# Mutations in a minibinder against a putative bacteriophage protein

The target was a putative bacteriophage protein from the Terrabacteria group.

Target sequence: MADRPIPTIGRNVHFQTYGTPGGEFPSQTCAAIITHVYPDDEPDKGDMVDLKVIYRNGDSYKTFVNRADEPTPGCWNWPPRV

Starting minibinder: SEAELALNFAKVEALYTMLMVLDQIKENYLKSGDKKAAKKIAKLMSSVRRERSATQKRILEIHKAQ

This is the structural model for those sequences.
């Protein structure tokens, strides 16, 4: 019934930053765009993608980014429904 | 703690570097036509990905405890 959304190039997603160990900058949600999709591997379907992460004053490219069900540092997640 | 976060950040970076190297090795095997070796590398990459995911979850848990 509820199929999991499939990541595709160009989809808008969220990426969670790591923050700093001392807490000077907290982990935060950033907008990101999927730039590459990897085939799923058994037994671990990670929905791994590459991203263009968009910050207020710039962007960065990240590779080998795994999906997480909840906001998790270093992972991408589907934006929550409104 | 700050020290525990720094150690886990370093671990994530090391695992990411391992994925980059393994991906290059896999691509080299594919270019040479050795699909069996490439598949073995892909399985190693899956193990590295799982360890990185566990480390990222540990970072999240540390954040939640602070």
């Amino acid at each position: 019934m509820a199929d999991r959304p499939i990541p595709t190039i160009g989809r808008n997603v969220h990426f969670q930053t790591y923050g700093t160990p001392g807490g000077e900058f907290p982990s935060q949600t950033c907008a990101a765009i999927i730039t590459h999709v990897y085939p799923d591997d058994e037994p671990d379907k990670g929905d791994m993608v590459d991203l263009k992460v968009i910050y207020r004053n710039g962007d960065s490219y990240k590779t080998f980014v795994n999906r997480a069900d909840e906001p998790t540092p270093g992972c991408w997640n589907w934006p929550p429904r409104v | 703690s700050e020290a525990e976060l720094a150690l886990n950040f370093a671990k994530v970076e090391a695992l990411y570097t391992m994925l980059m190297v393994l991906d290059q090795i896999k691509e080299n095997y594919l270019k040479s036509g050795d699909k069996k070796a490439a598949k073995k590398i892909a399985k190693l990459m899956s193990s590295v990905r799982r360890e990185r995911s566990a480390t990222q979850k540990r970072i999240l848990e540390i954040h939640k405890a602070q």

None of these binders was made or assayed, so all structures and outcomes are computed predictions.

## V12L/I59M

By the model, V12L/I59M was far less likely to bind than the starting design. Binder Val12 (helix 1) and Ile59 (helix 2) had both rested against target Tyr18, with Ile59 also reaching Pro73. The variant could not be placed reliably, so crowding of Tyr18 by the longer side chains was only a possible explanation.

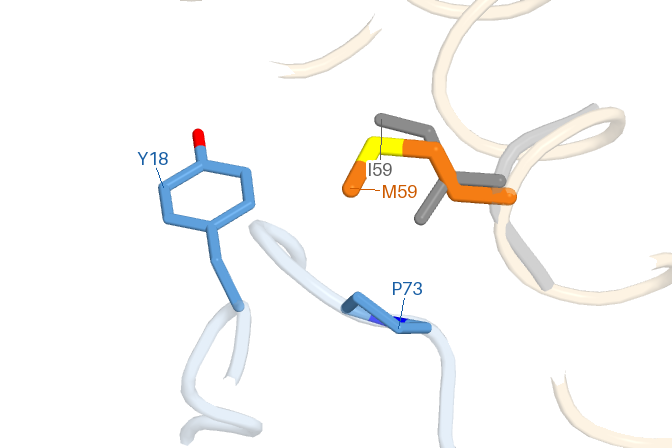
I59M beside target Tyr18 and Pro73, with the old side chain in gray, the new one in orange and target residues in blue. Dashes in these pictures mark polar contacts in a single prediction; the text counts only contacts that most of the models share.

## A6E/F9A

A6E/F9A was predicted to destabilize the starting complex severely. In binder helix 1, Phe9 had lain along the target loop from Tyr18 to Pro21, and Ala6 had touched Pro21. No dependable arrangement emerged for the variant. Removing the ring, adding a charge beside the proline, or both may have spoiled this largely nonpolar fit.

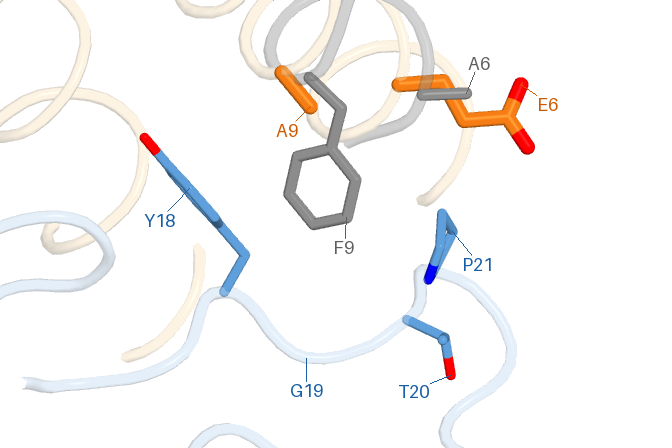
F9A and A6E at the target loop from Tyr18 to Pro21.

## Y16L/H63Q

Y16L/H63Q was predicted to bind more tightly than the start and became the working design. In helix 1, Leu16 gave up the tyrosine's hydrogen bond to target Thr63 but stayed against target Phe64. In helix 2, binder Gln63 preserved the histidine's hydrogen bond to the target Tyr18 backbone. Elsewhere, binder Arg49 gained a hydrogen bond to the target Asp44 backbone, while binder Ser53 lost one to target Asn66. These exchanges did not clearly explain the gain, and neither mutation was examined alone.

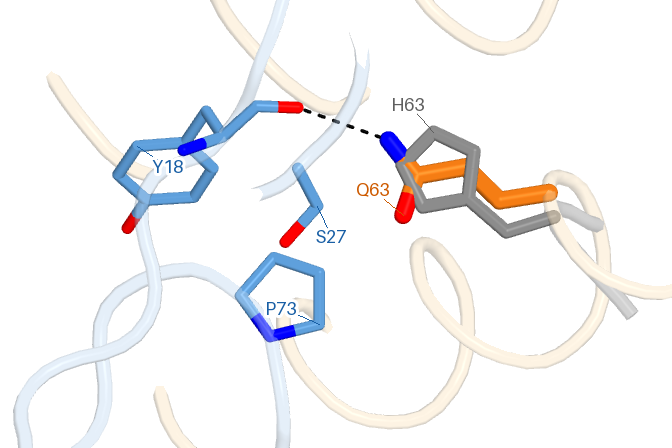
H63Q with target Tyr18, Ser27 and Pro73.

## L5F/R52H

Predicted binding was much weaker for L5F/R52H than for the working design. Binder Leu5 had contacted target Pro21, and Arg52 in helix 2 had donated a hydrogen bond to the target Phe64 backbone. Histidine may have been too short for that bond, or phenylalanine too bulky beside the proline, but the variant's placement was too uncertain to tell.

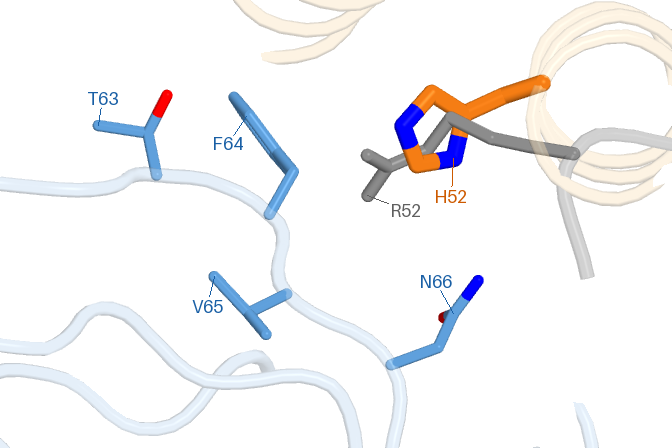
R52H near the target segment from Thr63 to Asn66.

## E2D/R50E

E2D/R50E left predicted binding about the same and was not retained. At the start of helix 1, the shorter Asp2 kept contact with target Pro21, lost Gly22 and escaped the like charge of Glu24. In helix 2, reversing the charge at position 50 traded a salt bridge with target Asp44 for one with Lys45, suggesting that this loop could accommodate either sign.

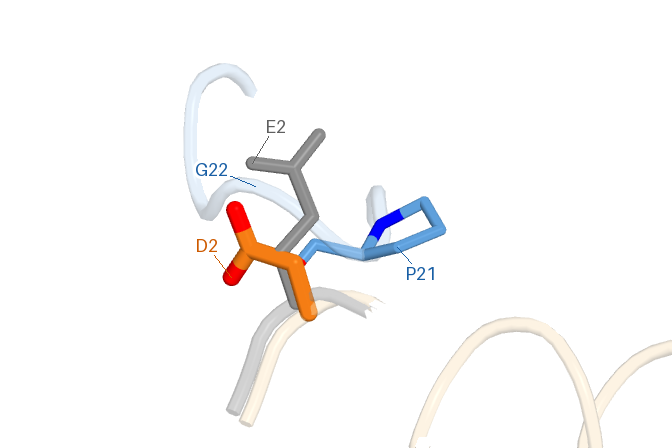
E2D beside target Pro21 and Gly22.

## E2D/L16A

With E2D/L16A, the binder was predicted to bind far more weakly. Binder Asp2 only grazed target Pro21 and Gly22, and Ala16 no longer reached target Phe64. Because E2D had been tolerated in the preceding variant, the likelier cause was the loss of leucine's hydrophobic contact with that ring.

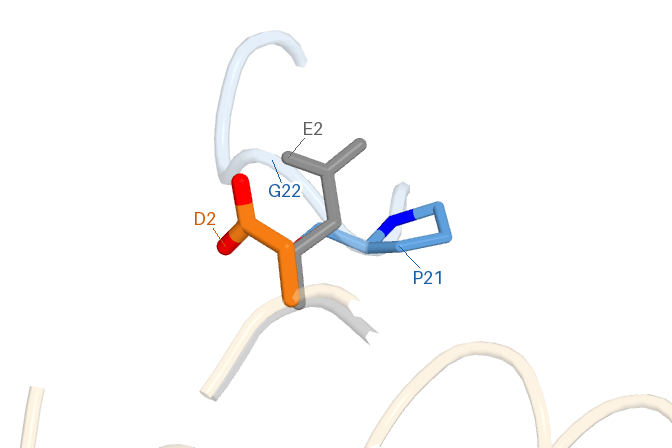
E2D with target residues Pro21 and Gly22.

## D23Y/K64R

D23Y/K64R was predicted to stabilize the complex, and both mutations entered the working design. Binder Asp23 in helix 1 had touched target Phe64, whereas Tyr23 lay against both Phe64 and Tyr38. Near the end of helix 2, binder Arg64 maintained the lysine's salt bridge to target Glu70. A ring plausibly suited the aromatic patch better than a carboxylate, although the two contributions were not separated.

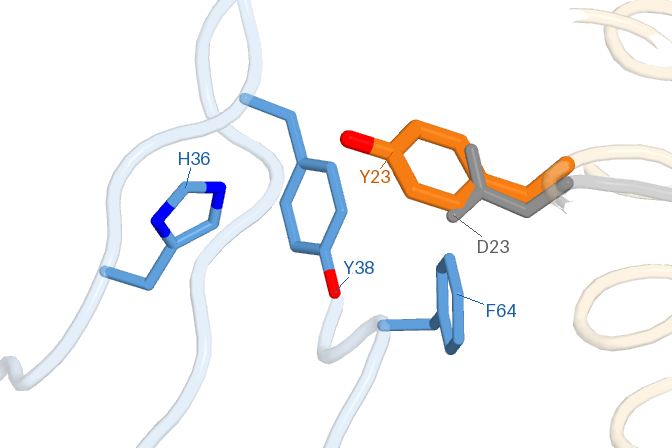
D23Y with target His36, Tyr38 and Phe64.

## L5I/R50Y

The model judged L5I/R50Y less likely to bind than the new working design. Binder Ile5 met target Pro21 as leucine had, and neither arginine nor tyrosine at binder position 50 held a persistent contact in this comparison. The contacts therefore left the decline unexplained.

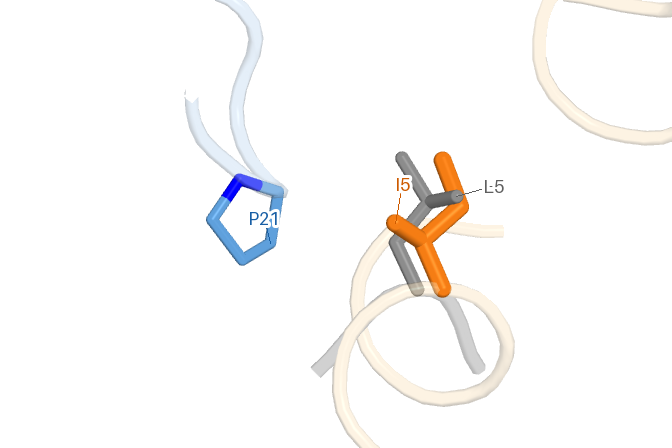
L5I next to target Pro21.

## R49Y/Q56V

R49Y/Q56V weakened predicted binding sharply. In helix 2, Arg49 had lain against target Lys45 and Met48 and hydrogen-bonded to the Lys45 backbone. Binder Gln56 had touched target Cys75 and formed hydrogen bonds to Tyr18 and the Gly74 backbone, which a valine side chain cannot make. With no trustworthy structure for the variant, either mutation could have been responsible.

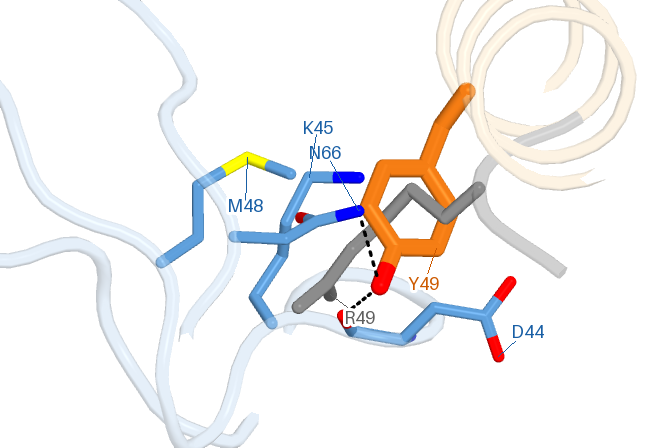
R49Y with target Asp44, Lys45, Met48 and Asn66.

## R49T/R64Y

R49T/R64Y was predicted to bind more weakly. The short binder Thr49 lost arginine's hold on target Lys45 and only brushed Asp44, Met48 and Asn66. Binder Tyr64 forfeited the salt bridge to target Glu70, which also lost its contact with binder Leu60. Both sites appeared better served by a long, positively charged side chain.

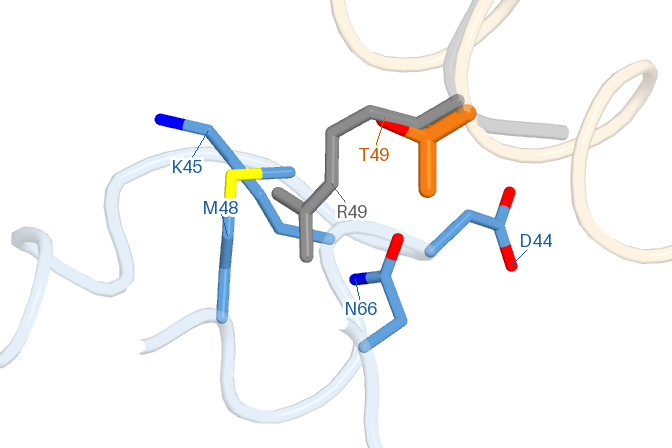
R49T near target Asp44, Lys45, Met48 and Asn66.

## R49Y/R64K

For R49Y/R64K, the model indicated a large destabilization of the complex. Binder Lys64 retained the salt bridge to target Glu70. Binder Tyr49 settled against target Asp44, Met48 and Asn66 but lacked the hydrogen bond to the Lys45 backbone. Since R64K merely restored the starting residue, and both variants containing R49Y fared very poorly, the tyrosine was the stronger suspect.

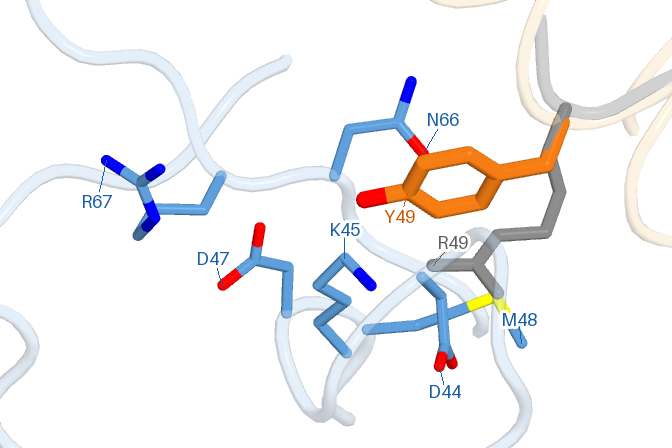
R49Y among target residues including Asp44, Lys45, Met48 and Asn66.

## V12A/T17L

With V12A/T17L, predicted binding was stronger, and both helix 1 mutations were carried into the working design. Binder Ala12 still touched target Tyr18, while Leu17, like the threonine before it, had no lasting contact with the target. The contacts offered no explanation, but alanine and leucine favor helices more than β-branched valine and threonine do, so the pair may have steadied helix 1.

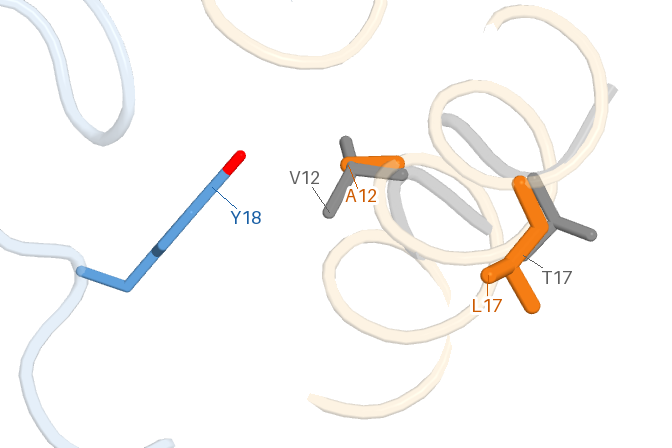
V12A and T17L with target Tyr18.

## E2L/R52Y

E2L/R52Y was less likely to bind, by the model, than the updated working design. Binder Leu2 kept target Pro21 but lost Gly22. Binder Tyr52 lacked arginine's hydrogen bond to the target Phe64 backbone and only skimmed Tyr18, Phe64 and Asn66. The salt bridge from binder Arg50 to target Asp44 also disappeared. These losses apparently outweighed any relief from removing a negative charge near target Glu24.

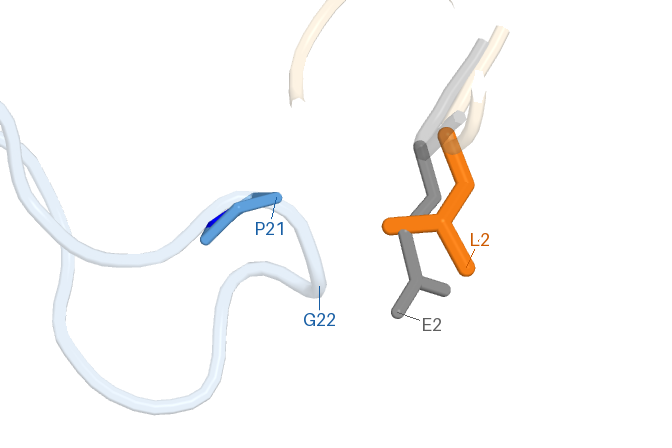
E2L beside target Pro21 and Gly22.

## F9W/L60D

F9W/L60D was predicted to destabilize the complex. Although larger than phenylalanine, binder Trp9 contacted only Tyr18 of the target loop. In helix 2, Leu60 had spanned target Glu70, Thr72 and Pro73, whereas Asp60 kept just Pro73. Binder Ala12 and Gln63 also lost their contacts with target Tyr18, and binder Arg64 its salt bridge. An ill-fitting indole and repulsion between Asp60 and target Glu70 were both plausible causes.

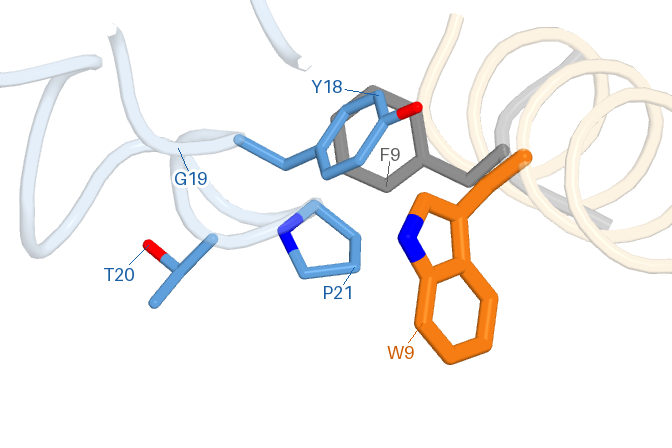
F9W at the target loop from Tyr18 to Pro21.

## K26I/R50V

K26I/R50V made binding far less likely in the model. Binder Lys26 (helix 1) and Arg50 (helix 2) had formed salt bridges with target Asp41 and Asp44, respectively. The variant had no reliable binding geometry, perhaps because nonpolar side chains left this acidic loop without those charged partners.

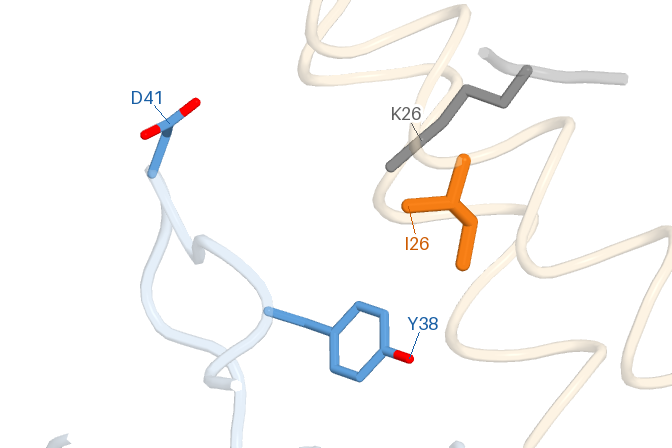
K26I near target Tyr38 and Asp41.

## S46E/R52I

S46E/R52I gave weaker predicted binding. Position 46 in helix 2 remained peripheral, its faint contact shifting from target Glu42 to Asp44. Binder Ile52 lost the hydrogen bond to the target Phe64 backbone and scarcely reached Asn66. The result agreed with the other replacements of Arg52, though adding glutamate beside an acidic loop may also have mattered.

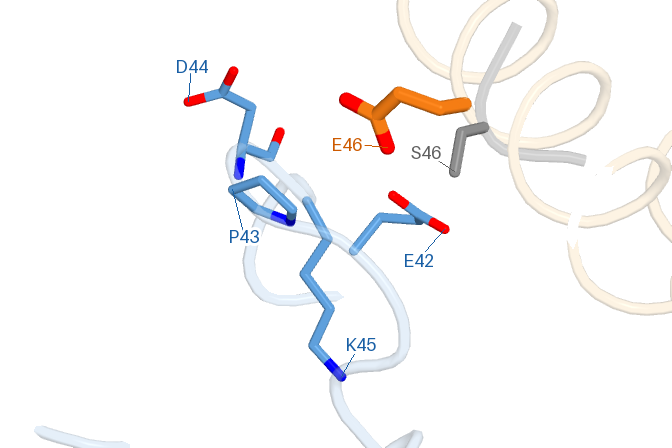
S46E beside the target loop from Glu42 to Lys45.

## K43E/R49F

K43E/R49F was expected to bind more weakly than the working design. In helix 2, Glu43 lost the lysine's marginal contact with target Glu42, while Phe49 kept target Lys45 and Met48 and added Asp44. Packing was thus preserved, suggesting that the cost lay in making the binder less positive near the acidic loop.

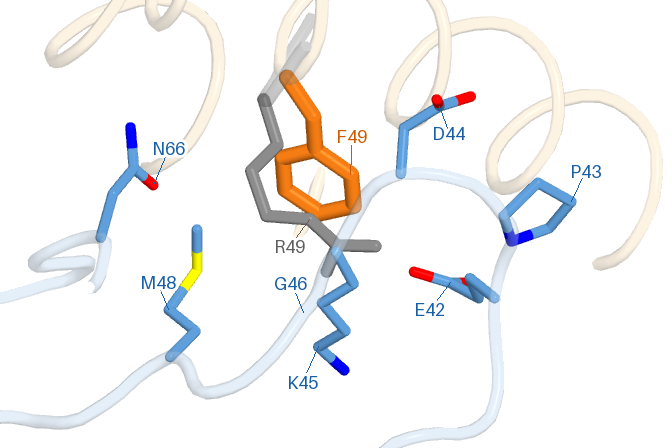
R49F with target residues including Asp44, Lys45, Met48 and Asn66.

## V12A/Y16L/T17L/D23Y/H63Q/K64R

The best design combined Y16L/H63Q, D23Y/K64R and V12A/T17L. It was predicted to bind far more tightly than the start, and its interface was modelled with confidence.

Final sequence: SEAELALNFAKAEALLLMLMVLYQIKENYLKSGDKKAAKKIAKLMSSVRRERSATQKRILEIQRAQ

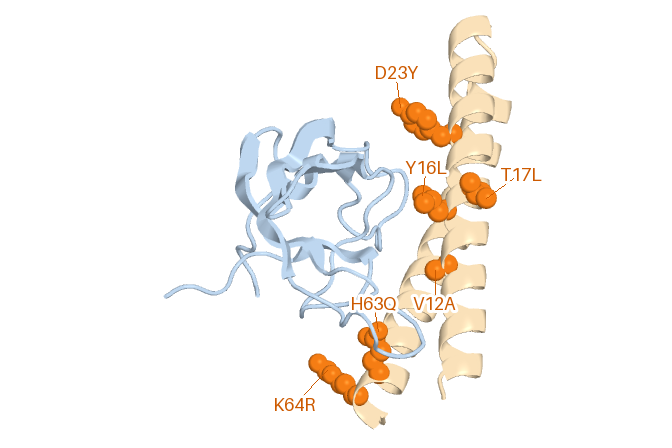
The final complex, with the target in pale blue, the binder in pale orange and side chains that differ from the start as orange spheres.

Because mutations came in pairs, preferences at single positions remained inferences. The predictions favored close packing at two target surfaces. The loop from Tyr18 to Pro21 was best matched by binder Phe9, supported by Leu5 and the small Ala6 and Ala12, with binder Ile59 and Leu60 extending the contact to target Pro73. Target Phe64 was best covered by binder Leu16, Leu19, Met20 and an aromatic Tyr23 that also reached target Tyr38.

Around these surfaces, the predictions favored long polar side chains. Binder Arg52, Gln56 and Gln63 hydrogen-bonded to the target backbone at Phe64, Gly74 and Tyr18, respectively. Binder Lys26, Arg49 and Arg50 faced the target loop containing Asp41 and Asp44, although position 50 also tolerated glutamate, and a basic residue at binder position 64 paired with target Glu70.

The predictions disfavored variants that shrank binder position 9 or 16 to alanine, enlarged position 9 or 12, placed an acid at position 6 or 60, replaced Arg49, Arg52 or Gln56, or made both 26 and 50 nonpolar.